Fitting an antibody to a HicA toxin

How does a binder grip a surface where greasy side chains lie among charges of both signs? It must cover the nonpolar patches without stranding a charged group away from water or a partner. That is the problem at this largely helical site on a HicA family toxin, part of a type II toxin-antitoxin system from an unclassified Dyadobacter.

The target sequence is: MIVPSDLTGKELLKLCSRHFGYEKTRQVGSHIRATTTINGQHHITIPDHKPIKTNTLRGIVKDIAEHFGKDPKYISEVLFG

The starting binder is an antibody Fv: VH: EVKLDETGGGLVQPGRPMKLSCVASGFDFRYTIMNWVRQSPEKGLEWVAQIDRFSGKYETYYSDSVKGRFTISRDDSKSSVYLQMNNLRVEDMGIYYCTGEYIPIQYWGQGTSVTVSS VL: DVVMTQTPLSLPVSLGDQASISCRSSQSLVKYLGYYDLRWYLQKPGQSPKVLIYKISLRDSGVPDRFSGSGSGTDFTLKISRVEAEDLGVYFCSQEYDNIITFGGGTKLEIK

Backbone model:
């Protein structure tokens, strides 16, 4: 799947919040823990100090997709399309 | 079934206040982004205000045409969003719609009519 | 604010025709730097607008596949492959960027 190469952790958090109901619950060092309760409780961890490496971003997208029972391509299109 | 029901419209004189309400059902209201949108023959569809939720806090946004006069708010325990409209002007008249976004679908109410006339 | 310019203002058609409606934004919609959505709506007389398309090209639930959306940057298009009577009404586009929403002026799809 195609993901941006220059997306920051805060930008990703805002997109995940806007589209899938994730809210920051804590900060652990340079990582944001965010939680949604839509379709059940689910947590993601977002790096917060540099643009997110594309493989890490693909991993986060796949994790969200698994939680919502969607194709990762659909999740990436909603977030970045 | 998702429903958004607006109430509180009617006739009001310029300079006077009015409060609109919208009650939501059929989804978990706590995670929705709520907006007010108005429609008039002269201006078409015009976004008025948004109330977003981020990190447990409500953030509000307003079009320039209403900033300082209108206030959007919500009460999650009542699944409701409100629009307090102060110092109403003739150009504010129209049908006011409540809209909500839920993953990532947007829902619209049927609207409530606001007439601003001397 | 991003201005959405919608053309044409009126689009007379015969049933069965293909219809094409354009929206142009006053600035490029950069998808992940505050961009949230580009939508298409149909409003029938006496009704509120109904969403047809979101995220430029994704059909809302129950929307027939004769509706398609496309575009990027500043230019966006809604196409109807075969117009039916139920498709008549006023079409709007909208965009949401940085929590601010703006709408196109509307296109009336009507019988010749």
């Amino acid at each position: 799947m195609i993901v941006p190469s220059d997306l920051t952790g805060k930008e990703l958090l805002k997109l995940c919040s806007r589209h899938f109901g994730y809210e920051k619950t804590r900060q652990v060092g340079s990582h944001i823990r965010a939680t949604t309760t839509i379709n059940g409780q689910h947590h993601i961890t977002i790096p917060d100090h540099k643009p997110i490496k594309t493989n890490t971003l693909r991993g986060i997208v796949k994790d969200i997709a698994e939680h919502f029972g969607k194709d990762p391509k659909y999740i990436s299109e909603v977030l970045f399309g | 079934e998702v429903k958004l029901d607006e109430t509180g419209g009617g006739l009001v004189q310029p300079g006077r206040p009015m409060k609109l309400s919208c009650v939501a059902s059929g989804f978990d209201f706590r995670y929705t982004i709520m907006n007010w949108v108005r429609q008039s023959p002269e201006k078409g569809l015009e976004w008025v205000a948004q109330i977003d939720r981020f990190s447990g806090k409500y953030e509000t946004y307003y079009s320039d045409s209403v900033k300082g006069r209108f206030t959007i708010s919500r009460d999650d325990s009542k699944s409701s969003v409100y629009l307090q409209m102060n110092n109403l002007r003739v150009e504010d008249m129209g049908i006011y719609y409540c809209t909500g976004e839920y993953i990532p679908i947007q829902y619209w109410g049927q609207g409530t009519s606001v007439t601003v006339s001397s | 604010d991003v201005v959405m310019t919608q053309t044409p203002l009126s689009l007379p058609v015969s049933l069965g025709d293909q219809a094409s409606i354009s929206c142009r934004s006053s600035q490029s919609l950069v998808k992940y730097l505050g961009y949230y959505d580009l939508r298409w709506y149909l409003q029938k007389p006496g009704q509120s607008p109904k969403v047809l398309i979101y995220k430029i090209s994704l059909r809302d639930s129950g929307v027939p596949d004769r509706f398609s959306g496309s575009g990027s940057g500043t230019d966006f298009t809604l196409k109807i492959s075969r117009v039916e009577a139920e498709d008549l009404g006023v079409y709007f586009c909208s965009q949401e960027y940085d929590n601010i929403i703006t709408f196109g002026g509307g296109t009336k799809l009507e019988i010749k």

Every structure and outcome here is a computer prediction, not a measurement. Numbering runs sequentially along each chain rather than by an antibody scheme. Binder residues are marked heavy or light, and the rest are the target's. Each variant is compared with its parent, the best design so far.

What happens with light R39→D + K55→W? Result: predicted binding is greatly reduced. Light R39 in CDR-L1 sits near target R18, so an acid there looks attractive. But light K55 in CDR-L2 hydrogen bonds to the V78 backbone, a job tryptophan may not manage. The variant has no reliable pose, and neither change can be blamed alone.

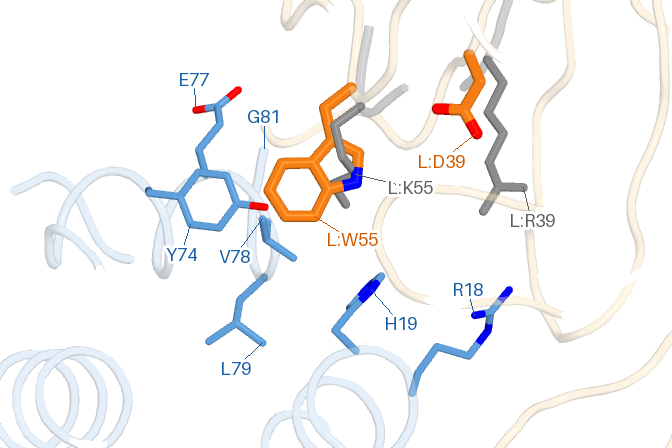
Light R39→D + K55→W near target R18, Y74, E77 and V78, with old side chains gray, new ones orange and target residues blue. Each close-up shows one of several predicted models, with close polar atoms joined by dashes; the description keeps to bonds found in a majority of the models.

What does reversing a CDR-L1 charge with light K31→D do? Result: the variant is predicted to bind far more weakly. The lysine only grazes F80 and G81 at the target's C-terminus. Aspartate might be repelled by the terminal carboxylate, though no dependable structure confirms this.

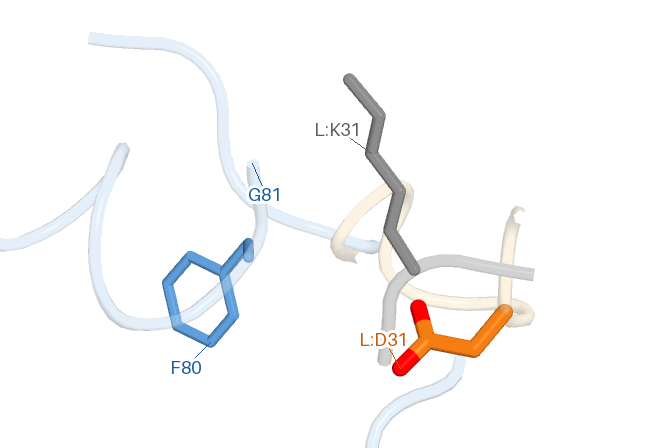
Light K31→D beside target F80 and G81.

How does heavy F54→Y + light Y32→L fare? Result: it comes out far behind in the prediction, with its placement uncertain. Heavy F54 in CDR-H2 rests on S17, while light Y32 in CDR-L1 covers P4 and L7. The added hydroxyl, the lost ring or both could be responsible.

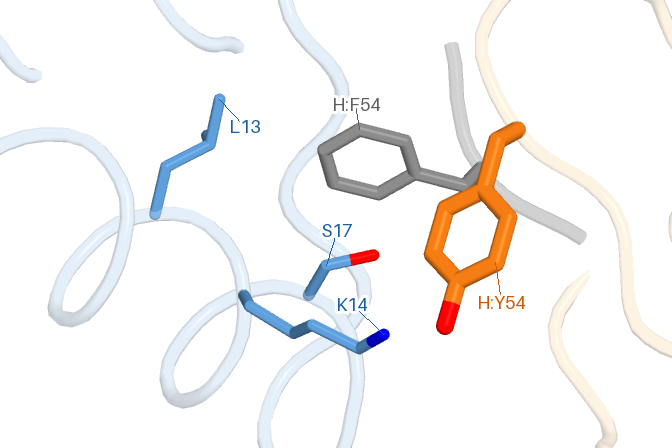
Heavy F54→Y beside target L13, K14 and S17.

What if light Y35→G removes a CDR-L1 side chain? Result: a much weaker binder is expected. The tyrosine merely brushes L15 and G81, so contacts explain little. Glycine may loosen a loop that carries several other interface residues.

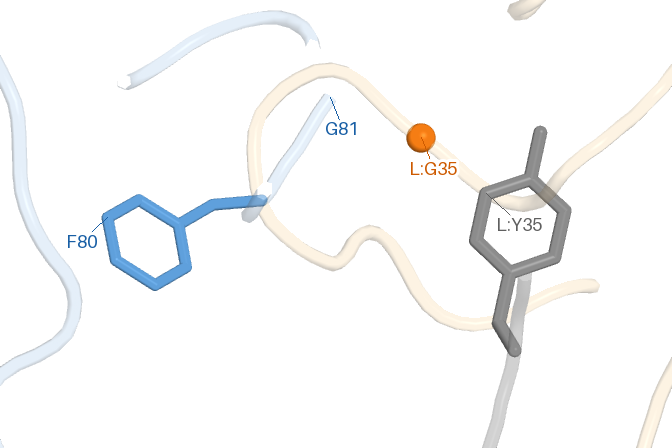
Light Y35→G near target F80 and G81.

And light Y32→L + Y35→R, in the same loop? Result: predicted binding falls sharply, and no clear pose emerges. The ring over P4 and L7 is gone, and a positive charge replaces the ring near L15. This loop may favor aromatic side chains, but the two effects cannot be separated.

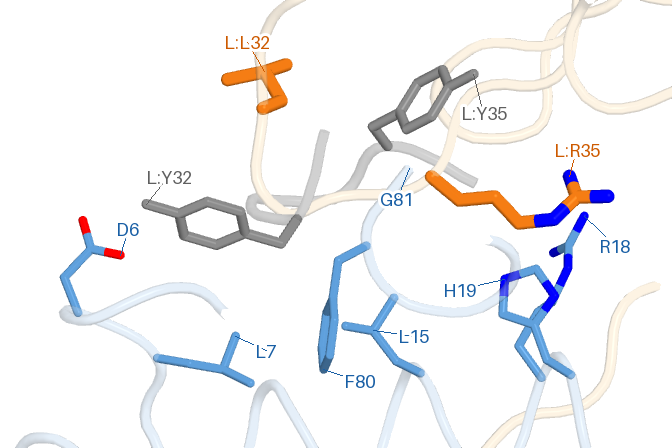
Light Y32→L + Y35→R with target D6, L7, L15, R18 and F80.

What comes of enlarging a CDR-H2 residue with heavy S55→F? Result: the variant is predicted to bind much more weakly. Serine just reaches E23. A bulky nonpolar ring is plausibly a poor neighbor for that carboxylate, although its position is unresolved.

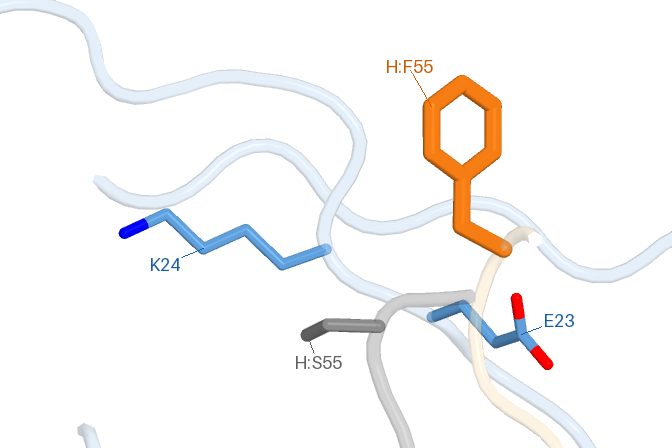
Heavy S55→F beside target E23 and K24.

How does the framework change light Y54→D affect things? Result: predicted binding is greatly reduced, with no settled pose. The parent's tyrosine hydrogen bonds to target Y74. Aspartate is probably too short to do so, and brings negative charge toward a helix that also carries E77.

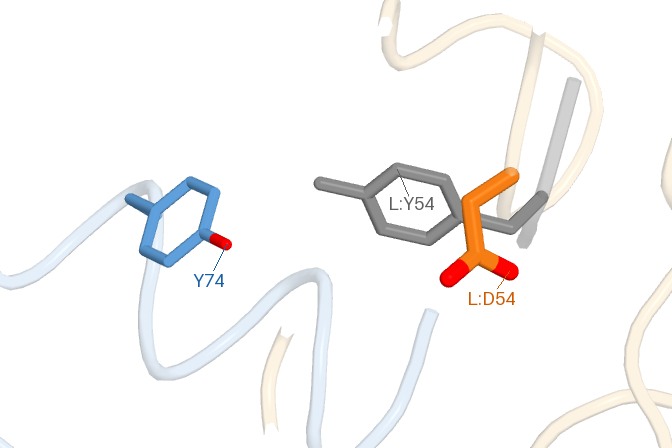
Light Y54→D opposite target Y74.

What about the same swap in CDR-L1, light Y36→D? Result: this is expected to be a far weaker binder. The ring lies against K14, L15 and R18. An acid might seem suited to two basic neighbors, but lysine and arginine also have long hydrocarbon stems, and covering those and L15 may matter more.

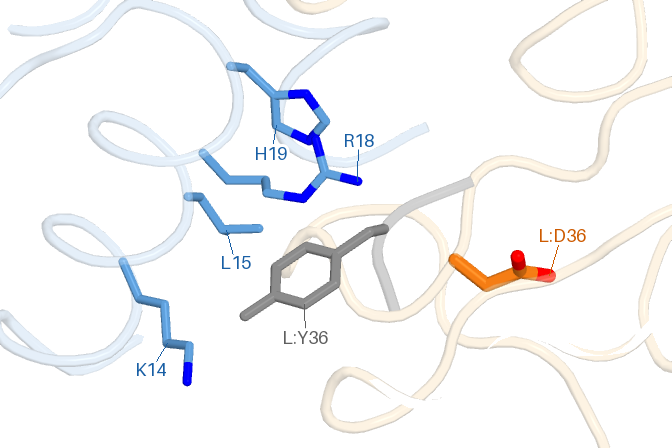
Light Y36→D among target K14, L15, R18 and H19.

Where does heavy I103→N + light Y54→D land? Result: far behind the parent in the prediction. Heavy I103 in CDR-H3 nestles against F20 and I38, an unlikely home for a polar amide. Yet the light change is very damaging alone, so this variant cannot reveal the asparagine's cost.

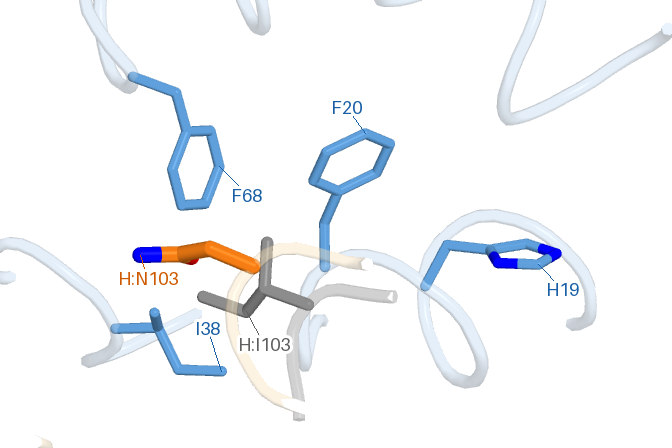
Heavy I103→N among target H19, F20, I38 and F68.

What follows from heavy Y102→S + light L58→N? Result: predicted binding drops steeply, leaving no trustworthy pose. Heavy Y102 in CDR-H3 has no lasting target contact in the parent, while light L58 in CDR-L2 leans on E77. Lost loop support or lost packing could account for it.

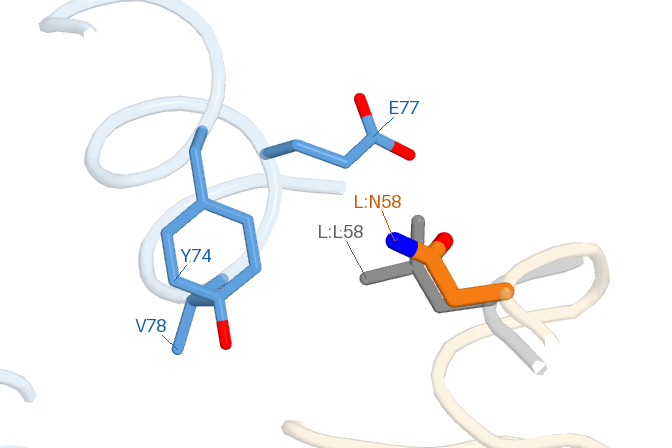
Light L58→N near target Y74, E77 and V78.

How do two smaller side chains, light Y32→T + Y54→V, compare? Result: the variant is predicted to bind more weakly. Threonine gives up P4 and L7 and only skims E11, while valine loses the hydrogen bond to Y74. Light Y35 also takes over packing against R18 from light Y36. The setback is milder than with light Y54→D, suggesting that aspartate costs more than a missing hydrogen bond.

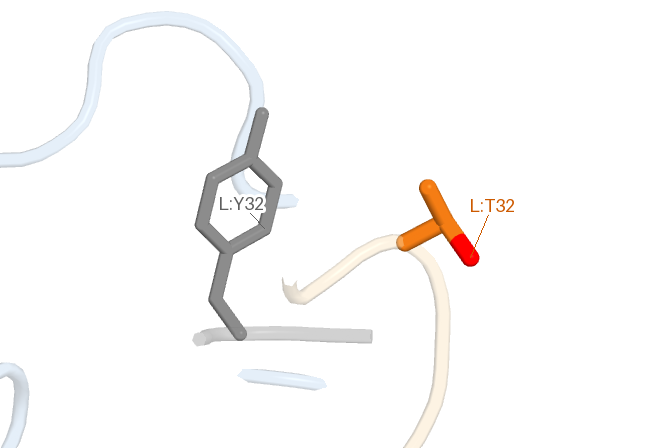
Light Y32→T, with no target residue close enough to draw.

What is the effect of heavy R53→G + light Y54→V? Result: a much weaker binder is expected, and its pose is uncertain. Glycine cannot make the salt bridge from heavy R53 in CDR-H2 to E23, and valine cannot hydrogen bond to Y74, so two polar links are removed together.

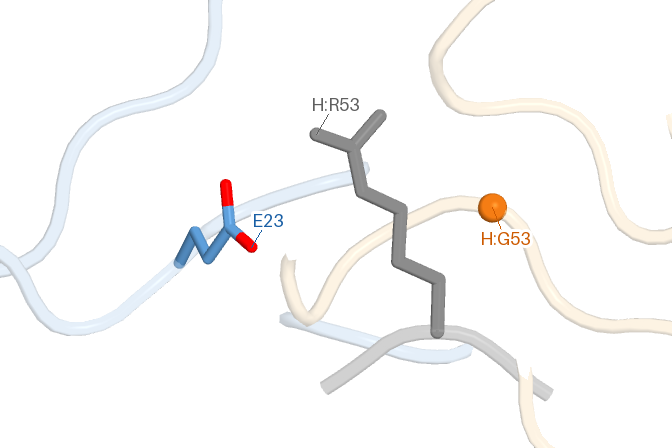
Heavy R53→G opposite target E23.

What does heavy R53→Q do on its own? Result: predicted binding is greatly reduced. Glutamine can form hydrogen bonds but cannot replace the salt bridge to E23. Arginine's charge or reach therefore seems important, though there is no firm pose to show which.

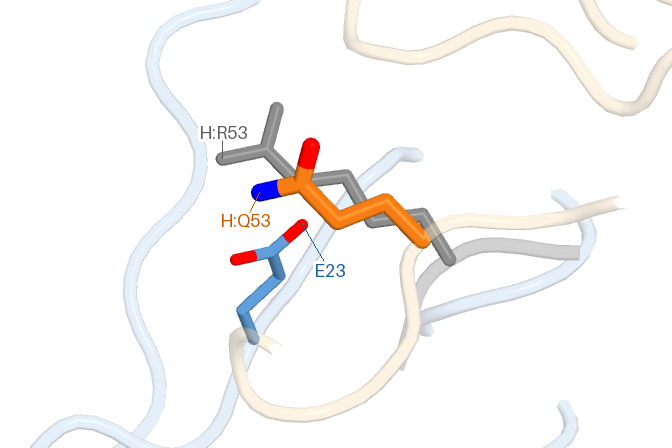
Heavy R53→Q opposite target E23.

What about two conservative changes, heavy D28→E + I103→V? Result: the variant is predicted to bind far more tightly, and becomes the parent. Heavy position 28 in CDR-H1 makes no consistent target contact with either acid. Valine keeps isoleucine's packing against F20 and I38, and heavy Y31 gains a hydrogen bond to the T37 backbone. The smaller side chain may let the heavy loops settle better, but the contacts hardly explain so large a gain, and neither change is tested alone.

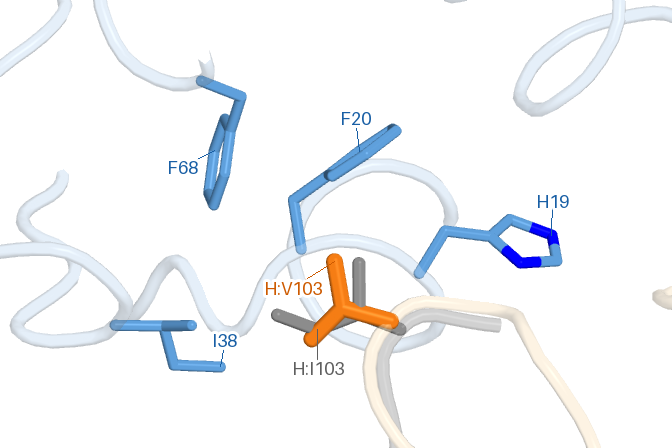
Heavy I103→V among target H19, F20, I38 and F68.

How does this parent respond to heavy Y31→H in CDR-H1? Result: predicted binding is improved, and the change is carried forward. Histidine still lies against T37 and I38, but loses tyrosine's hydrogen bonds to the T37 side chain and backbone. Meanwhile heavy R53 gains packing against I38. Perhaps the smaller ring allows a fit worth more than those bonds.

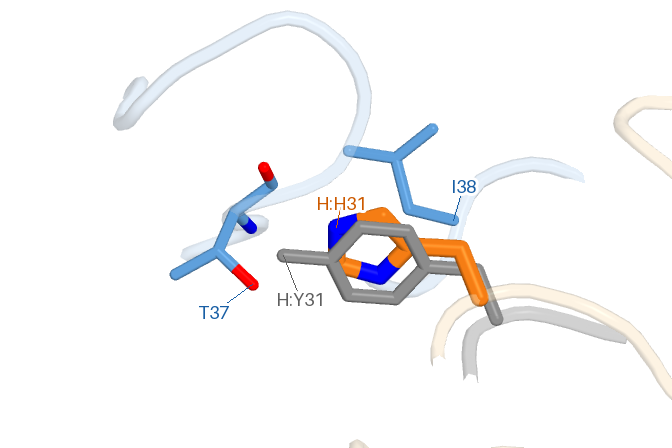
Heavy Y31→H beside target T37 and I38.

What if heavy E101→N puts an amide in CDR-H3? Result: the variant comes out behind in the prediction. Glutamate forms a salt bridge with R18, whereas the shorter, neutral asparagine scarcely reaches it. Losing that charge pair is the likely cost.

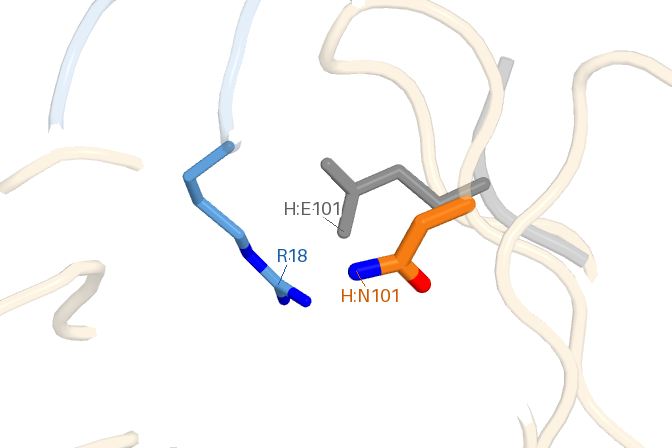
Heavy E101→N opposite target R18.

What happens when light K55→L + L58→F makes CDR-L2 more hydrophobic? Result: the variant is predicted to bind far more weakly. The new leucine still touches V78, but lacks lysine's hydrogen bonds to the V78 and G81 backbones. Phenylalanine keeps E77 and adds Y74. Elsewhere, light Y36 gains L15, heavy H31 trades packing for a hydrogen bond at T37, and heavy R53 and V103 both lose I38. The new contacts apparently cannot repay the losses, though either change could be the cause.

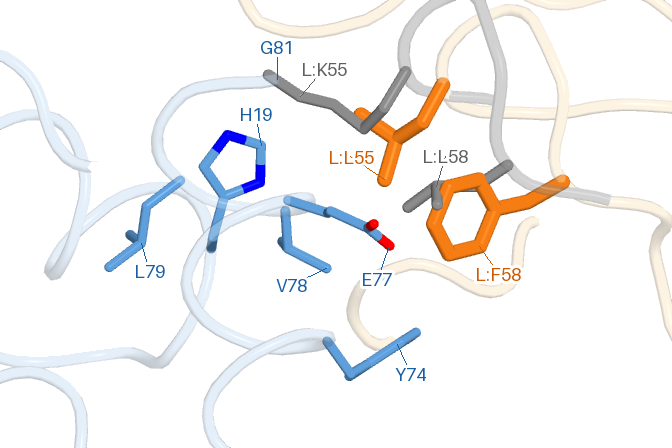
Light K55→L + L58→F with target Y74, E77, V78 and G81.

The best design overall carries heavy D28→E + Y31→H + I103→V. It is predicted to bind far more tightly than the start, and its interface is modelled with confidence.

Its sequence is: VH: EVKLDETGGGLVQPGRPMKLSCVASGFEFRHTIMNWVRQSPEKGLEWVAQIDRFSGKYETYYSDSVKGRFTISRDDSKSSVYLQMNNLRVEDMGIYYCTGEYVPIQYWGQGTSVTVSS VL: DVVMTQTPLSLPVSLGDQASISCRSSQSLVKYLGYYDLRWYLQKPGQSPKVLIYKISLRDSGVPDRFSGSGSGTDFTLKISRVEAEDLGVYFCSQEYDNIITFGGGTKLEIK

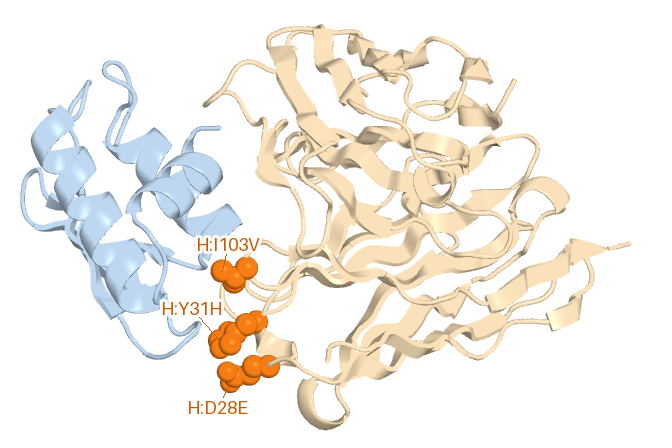
The whole final complex, with the target pale blue, the binder pale orange and the side chains from heavy D28→E + Y31→H + I103→V as orange spheres.

So what does this target want? At the patch formed by F20, I38 and F68, the predictions favor a compact nonpolar side chain, heavy V103, which is tested only together with heavy E28. Against T37 and I38, they prefer histidine to tyrosine at heavy position 31.

Around R18 and K14, the favored design combines acids with packing. Heavy E101 and light E96 pair with R18, light D98 pairs with K14, and the ring of light Y36 lies across both. Arginine is favored at heavy position 53, although in the final model it meets I38 and the backbone of S17 and R18 rather than E23. On the light chain, the predictions favor keeping Y32 over target P4, L7 and E11, a tyrosine at position 54 to reach target Y74, and a lysine at position 55 to bond to the target's C-terminal backbone. The evidence for light Y32 and K55 comes only from paired changes.

The predictions argue against aspartate at light positions 31, 36 and 54, glycine at light position 35, a bulky ring at heavy position 55, and neutral amides in place of heavy R53 or heavy E101.